# A nanobody on the surface of MsrB

The nanobody covers a patch of the peptide methionine sulfoxide reductase MsrB where strands bearing an arginine and a glutamate meet a loop of small and nonpolar residues, with both ends of the chain at its margins. All structures and binding effects here are computed predictions, not measurements.

Target: MAVQKITRTEEEWRRLLTPEQYRILREHGTEPAFTGAYWNHKEPGIYRCAGCGLPLFSSEAKYDSGTGWPSFYAPIDPTHVETSDDYSLGMHRIEVHCAACGGHLGHVFPDGPPPTGLRYCINSAALVFEPADQAP

Starting binder: EVQLVESGGGLVQPGGSLRLSCAASGFTFSNYWMSWVRQAPGKGLEWIGRIFPGLYTLYNPSLQSLVTISRDNSKNTLYLQMNSLRAEDTATYYCARGEFVGGIQVTYWGQGTTVTVSS

Backbone model:
């Protein structure tokens, strides 16, 4: 089922997001490796978009890629993320963003483990972790 | 101002069904995830489930077979369908709006509607 888009102004996003979250989600920034909250995080639960709260990744798909960024072999639901071509930095990469709010998350690479062979390399600042025993 | 008003509560017999509504106003309803939460007499809050703008739903596993959450963004209304009701489903039922502000979840609560399951 396709995710319904949400619409907010950049002024609204600046009010809702910290400066680091805004730089990542809205300005396509990248956090330094090994500095984010989730690169070595192993608690069971769900990683939600820091902008709009949409569930994006499950801890069940998280693995240690050795890169210093949170890595997942699949999204929680393939309709919750979208991709675009990224030719920056002199290379072709596939950018990944939240399907609901358009917030930049990171990139996906074909060098991941089974079952998908994919590595979703995601900025911690684009995510908020929700433990398995969640409250409203 | 933000308002969430639950309705549809009342007395129902065991085995019965009930649909609760939550009318929302004062905000762009379609931009927010919404939740149902209940509180049985003398007990703490128990979340029921959450529905996101894309209609993705996440349920409390212990309640998943008994409830269905839906929303109608054109009517600014959140729904909770409950089936096969039991006495332990007697509670005040709240709808709630969620959002992140600076990475912190902020929740706005409705007033609640009371459901009593009794013969």
């Amino acid at each position: 089922m396709a995710v319904q888009k949400i619409t907010r102004t950049e002024e609204e996003w600046r009010r809702l997001l910290t400066p680091e979250q805004y730089r990542i989600l809205r300005e396509h920034g990248t956090e330094p490796a090994f500095t984010g909250a989730y690169w070595n995080h192993k608690e069971p639960g769900i990683y939600r978009c820091a902008g709009c709260g949409l569930p994006l990744f499950s801890s069940e798909a998280k693995y240690d890629s050795g890169t210093g960024w949170p890595s997942f072999y699949a999204p929680i639901d393939p309709t919750h993320v979208e991709t675009s071509d990224d030719y920056s930095l002199g290379m072709h990469r596939i950018e990944v963003h939240c399907a609901a709010c358009g917030g930049h998350l990171g990139h996906v690479f074909p060098d991941g483990p089974p079952p998908t062979g994919l590595r979703y390399c995601i900025n911690s600042a684009a995510l908020v972790f929700e433990p398995a025993d969640q409250a409203p | 101002e933000v308002q969430l008003v639950e309705s549809g509560g009342g007395l129902v017999q065991p085995g019965g069904s009930l649909r609760l509504s939550c009318a929302a106003s004062g905000f762009t309803f379609s931009n927010y995830w919404m939740s149902w939460v209940r509180q049985a007499p003398g007990k703490g809050l128990e979340w029921i489930g959450r529905i996101f703008p894309g209609l993705y739903t996440l349920y409390n596993p212990s309640l998943q077979s008994l409830v269905t959450i839906s929303r109608d963004n054109s009517k600014n209304t959140l729904y909770l369908q409950m089936n096969s009701l039991r006495a332990e489903d007697t509670a005040t039922y709240y709808c709630a709006r969620g959002e992140f502000v600076g990475g912190i979840q902020v929740t706005y609560w409705g007033q609640g509607t009371t459901v009593t399951v009794s013969s």

Each variant is built on the running best, initially the starting binder, and compared with it.

## Around the target's Arg48

With L58E and G103R engineered into the binder, the target is predicted to find it a far tighter partner. In CDR2, Leu58 lay against target Ile46, whereas Glu58 forms a salt bridge with target Arg48. In CDR3, Gly103 grazed target Gln21 and Val128, and Arg103 finds no lasting partner. A polar residue may suit position 58 better than leucine, but the pose shifts and neither change is isolated. Both carry forward.

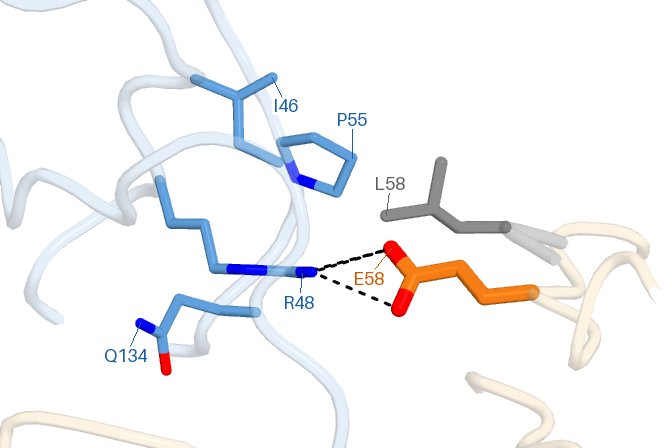
L58E, with the old side chain gray, the new one orange, and target Ile46, Arg48, Pro55 and Gln134 blue. In every panel, a dashed line is a polar contact in that particular model; only those that persist from model to model count as bonds in the text.

Following F52Y and Q105R, the binder is expected to bind more weakly. Its Phe52 rested on target Val3, Cys52, Leu54 and Ala100. Tyr52 instead lies along target Gly53, Leu54 and Pro55, hydrogen-bonding to Arg48 and the Gly53 backbone. These bonds may not repay the cost of stripping water from the hydroxyl. Binder position 105 has no stable contact before or after, and neither change is kept.

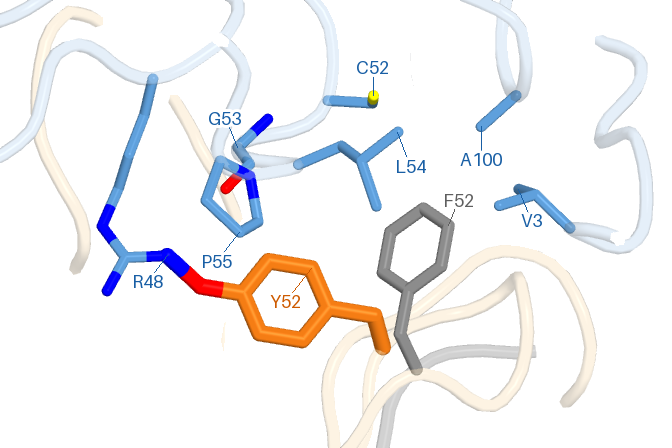
F52Y beside target Arg48, Gly53, Leu54 and Pro55.

After S30R and E58Y, the modelled hold is far looser than that of the running best, which stands. Binder Ser30 only brushed target Ile6, while Glu58 paired with target Arg48. Both replacements are bulkier, but the variant cannot be placed reliably, so crowding is only a possibility.

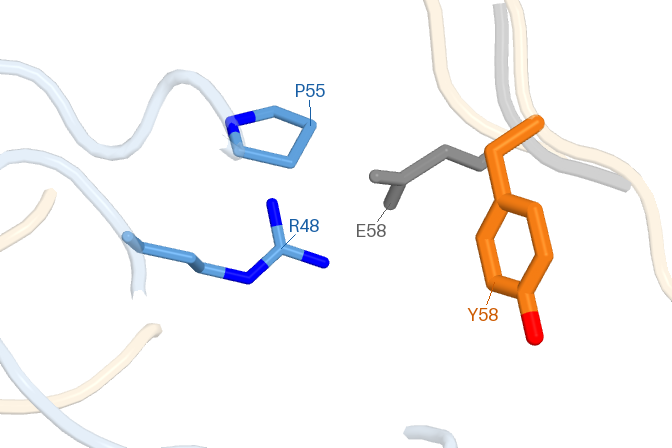
E58Y laid onto the earlier pose, near target Arg48 and Pro55.

The predicted outcome of E58S and T107Y is improved engagement of the target. Binder Ser58 gives up the salt bridge and makes no persistent contact, and neither threonine nor tyrosine makes one at 107. The pose shifts, bringing binder Trp33 and Phe52 against target Arg48. Aromatic rings pair well with arginine's flat, charged tip, so the benefit may be indirect. This variant becomes the running best.

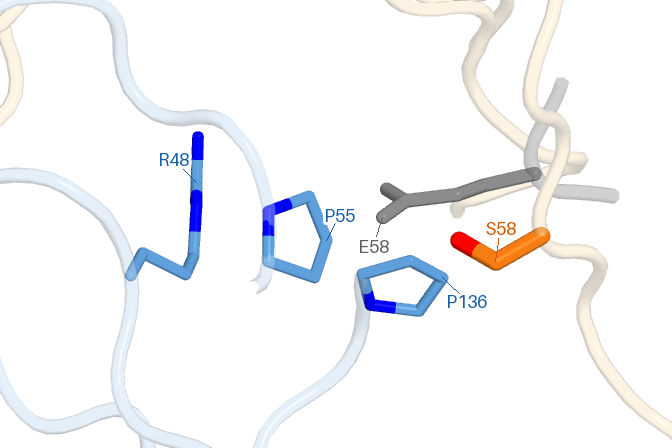
E58S near target Arg48, Pro55 and Pro136.

Carrying F52Y and Y56R, the binder is expected to attach far less firmly. Its Phe52 covered target Arg48 and the loop from Gly53 to Pro55, while its Tyr56 leaned on target Pro55 and His80. No dependable pose emerges, though greater polarity plausibly suits this loop poorly. Both changes are dropped.

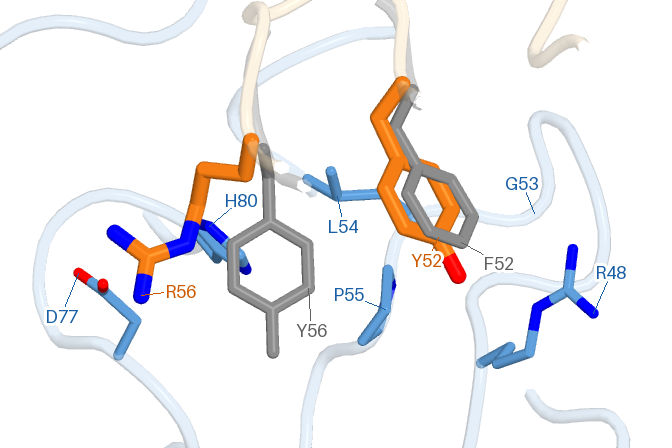
F52Y and Y56R laid onto the earlier pose, near target Arg48, Pro55 and His80.

## CDR3 and its surroundings

The changes are V101I and R103G; the computed hold on the target is tighter. Binder Ile101 skims target Arg15 and Leu16, just as valine did. In the running best, Arg103 had settled against target Tyr38, hydrogen-bonding to it and to the Leu127 backbone, whereas Gly103 only grazes target Gln21 and Val128. Binder Gly102 also loses a backbone hydrogen bond to target Gln21. The contacts do not explain the gain, and both changes carry forward.

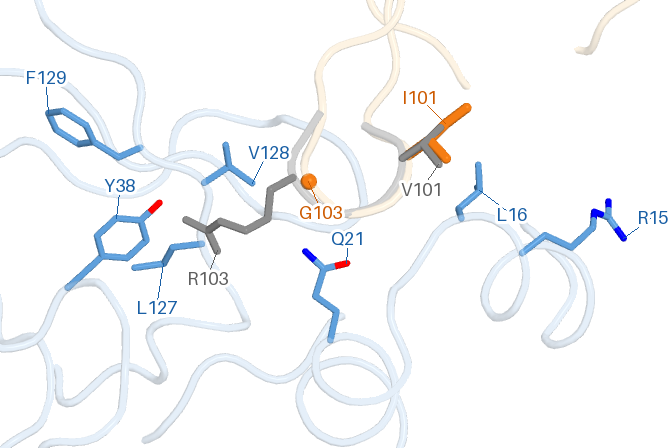
R103G and V101I among target Arg15, Leu16, Gln21, Tyr38 and Val128.

If F52Y and G98E are introduced, the target is predicted to find the binder a far looser partner. Binder Phe52 lay on target Gly53, Leu54 and Pro55, while binder Gly98 had no regular contact. Glutamate might disturb the shape of CDR3, but no trustworthy pose shows this, and the tyrosine could equally be responsible. The running best stands.

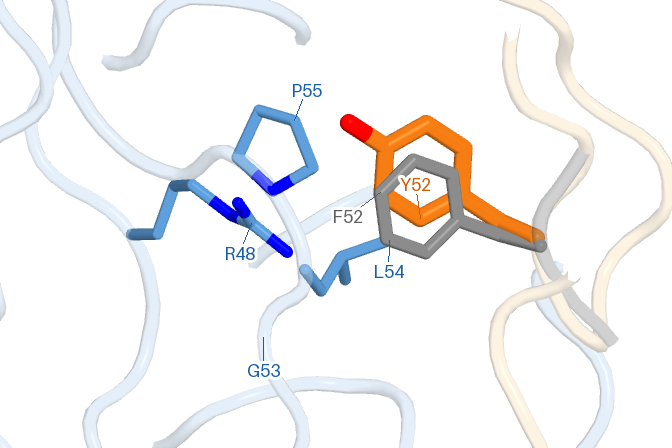
F52Y laid onto the earlier pose, beside target Arg48, Gly53, Leu54 and Pro55.

Following F100V and Q105W, predicted binding is far weaker. The binder's Phe100 spanned target Arg48, Cys49, Ala50, Gly53 and Val128, and its Gln105 had come to hydrogen-bond with that arginine. The new contacts are uncertain, but valine is probably too short to replace the ring, and tryptophan lacks glutamine's accepting oxygen. Neither is kept.

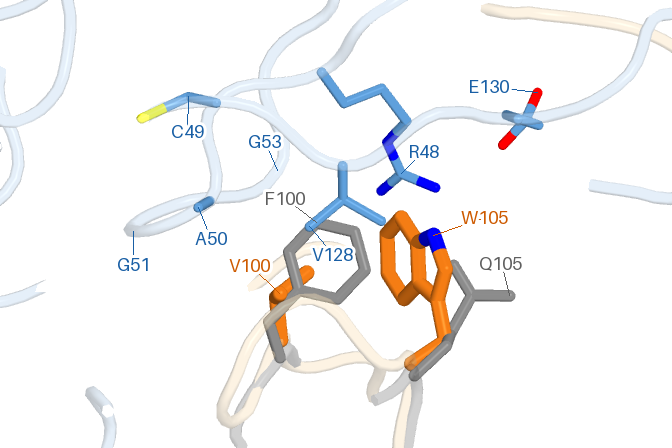
F100V and Q105W laid onto the earlier pose, near target Arg48, Ala50, Val128 and Glu130.

## CDR1 and CDR2, from target Glu130 to Ile6

After R50D and F52Y, the binder is modelled to hold on far more loosely than the running best, which stays. Its Arg50, although near the like charge of target Arg48, formed a salt bridge with target Glu130 and touched Pro136. Aspartate would presumably repel Glu130, but the pose is unresolved and binder Phe52 is lost as well.

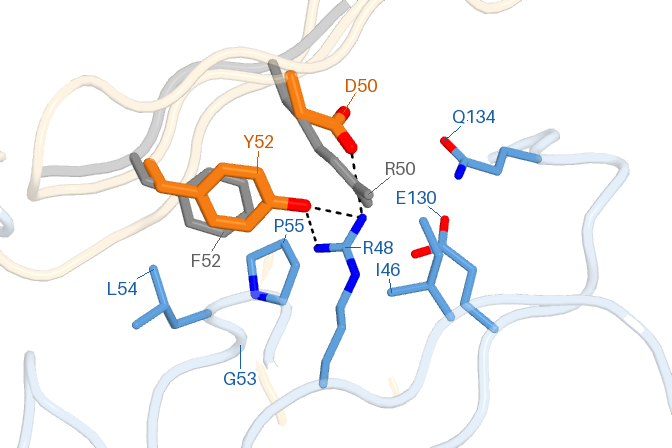
F52Y and R50D with target Arg48, Pro55 and Glu130.

For N31E and P53L, the computed outcome is a loss of engagement. Binder Glu31 keeps asparagine's contact with target Ile6 and its hydrogen bond to the Thr7 backbone, and binder Leu53 meets Ile6 as proline did. Elsewhere, however, binder Phe52 leaves target Gly53 and Leu54, and framework Asn73 loses its hydrogen bond to target Gln4. Other contacts form, but removing the rigid proline may reseat CDR2 less favorably. The pair is set aside.

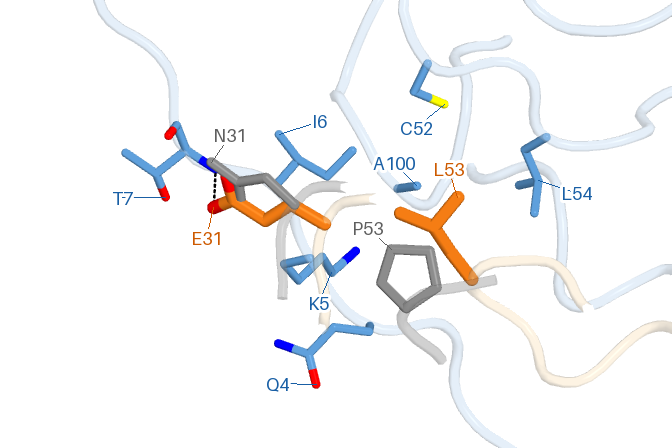
N31E and P53L near target Gln4, Ile6 and Thr7.

Carrying N31Y and G54M, the binder is predicted to attach far less firmly. Its Asn31 engaged target Ile6 and Thr7, and its Gly54 just reached target Met1 and Gln4. Larger residues may not fit beside this N-terminal stretch, although there is no reliable pose to confirm it. The running best is unchanged.

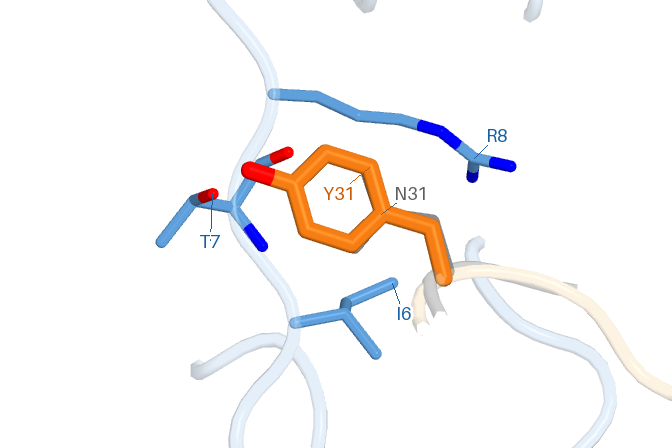
N31Y laid onto the earlier pose, beside target Ile6, Thr7 and Arg8.

## The binder's rings along the target's central loop

With W33Y and Q105D, the predicted effect is a far looser hold. Binder Trp33 covered target Arg48, Cys52 and Gly53, whereas the smaller Tyr33 scarcely reaches the arginine. Binder Asp105 replaces glutamine's hydrogen bond to Arg48 with a salt bridge, but sits near the negative charge of target Glu130. Lost packing and repulsion may outweigh the new ion pair. Neither change is retained.

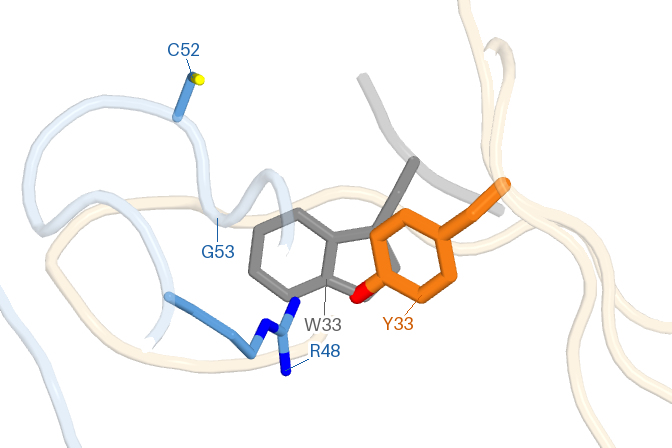
W33Y beside target Arg48, Cys52 and Gly53.

With W33Y and G54K built in, the target is expected to find the binder a far looser partner. The binder again gives up its broad tryptophan ring, and a long, charged lysine replaces the glycine that skirted the target's N-terminus. Either could matter, and the variant's placement is uncertain. The running best remains.

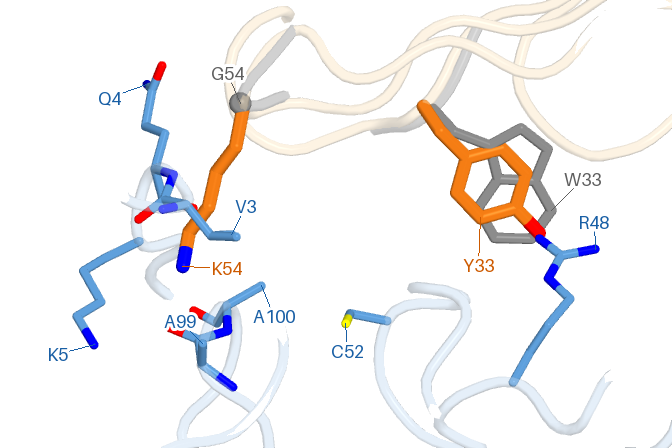
W33Y and G54K laid onto the earlier pose, near target Gln4, Lys5, Arg48 and Cys52.

Following Y56L and F100H, modelled binding is far weaker. Leucine removes the ring that met target Pro55 and His80, while histidine offers a smaller, more polar ring where phenylalanine met target Arg48, Ala50 and Val128. Poorer packing is a reasonable inference, though no credible pose is available. Both are discarded.

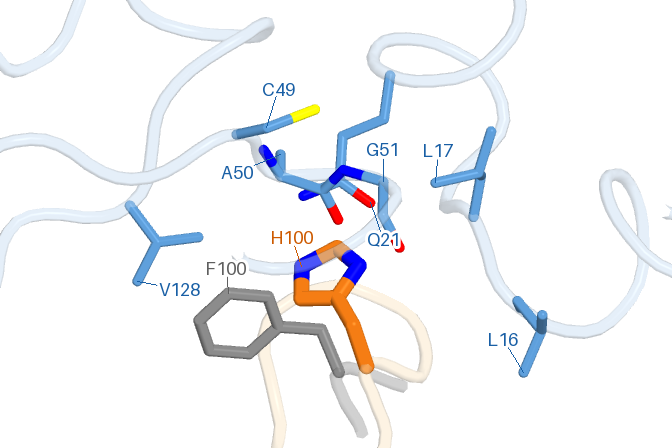
F100H laid onto the earlier pose, near target Cys49, Ala50 and Val128.

After F52Y and P53L, the computed hold is far looser than that of the running best, which stands. The binder's neighboring Phe52 and Pro53 joined the target's central loop to its Ile6. The new contacts cannot be assigned, but both changes have appeared in other variants predicted to bind more weakly.

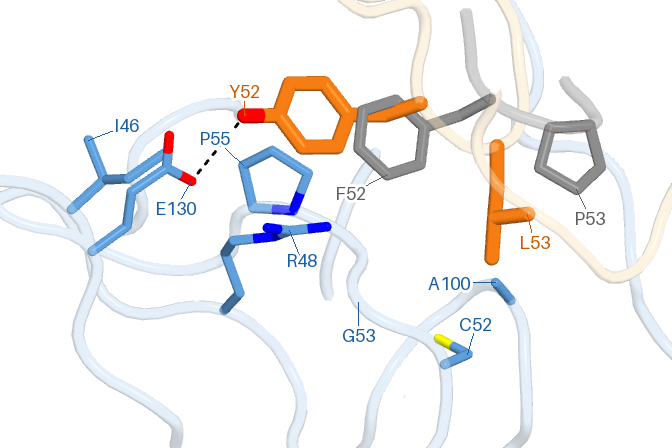
F52Y and P53L with target Arg48, Cys52, Gly53 and Pro55.

The predicted outcome of F52M and Y56M is a large loss of engagement. The binder's Phe52 and Tyr56 both lay against target Pro55. Methionine is nonpolar but flexible, and probably cannot reproduce the flat faces that pack well on proline. The pose is undetermined, and the pair is not kept.

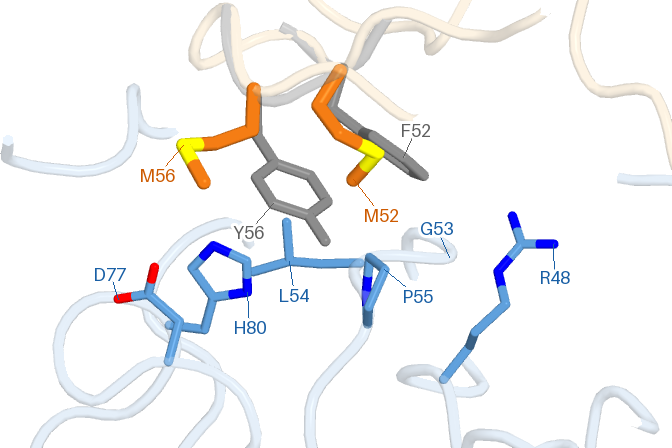
F52M and Y56M laid onto the earlier pose, near target Leu54, Pro55 and His80.

## The whole interface

The best design overall is the variant that introduces V101I and R103G. It differs from the start by L58S, V101I and T107Y, has a confidently modelled interface, and is predicted to bind far better.

Final binder: EVQLVESGGGLVQPGGSLRLSCAASGFTFSNYWMSWVRQAPGKGLEWIGRIFPGLYTSYNPSLQSLVTISRDNSKNTLYLQMNSLRAEDTATYYCARGEFIGGIQVYYWGQGTTVTVSS

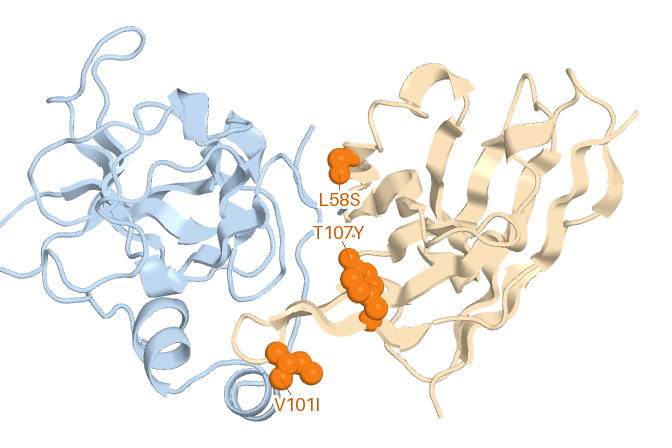
The final complex, with the target pale blue, the binder pale orange and the side chains that differ from the start as orange spheres.

The predictions favor an aromatic core on the binder: Trp33 and Phe100 against target Arg48 and the adjoining loop, and Phe52 and Tyr56 around target Pro55. Polar partners surround it, with binder Arg50 facing target Glu130, binder Gln105 facing target Arg48, and binder Asn31 and Asn73 along the target's N-terminal stretch. They also favor keeping the binder's compact Pro53 and Gly54, with a small polar residue at 58. Ser58 is favored together with Tyr107, and Ile101 together with Gly103, although none makes a substantial contact.

The predictions disfavor variants that shrink or remove the binder's rings, add a hydroxyl at 52, reverse the charge at 50, or add bulk near the target's N-terminus. Because every variant carries two changes, these preferences belong to combinations rather than to single residues. On this surface, preserving aromatic packing appears to matter more than adding a salt bridge or hydrogen bond.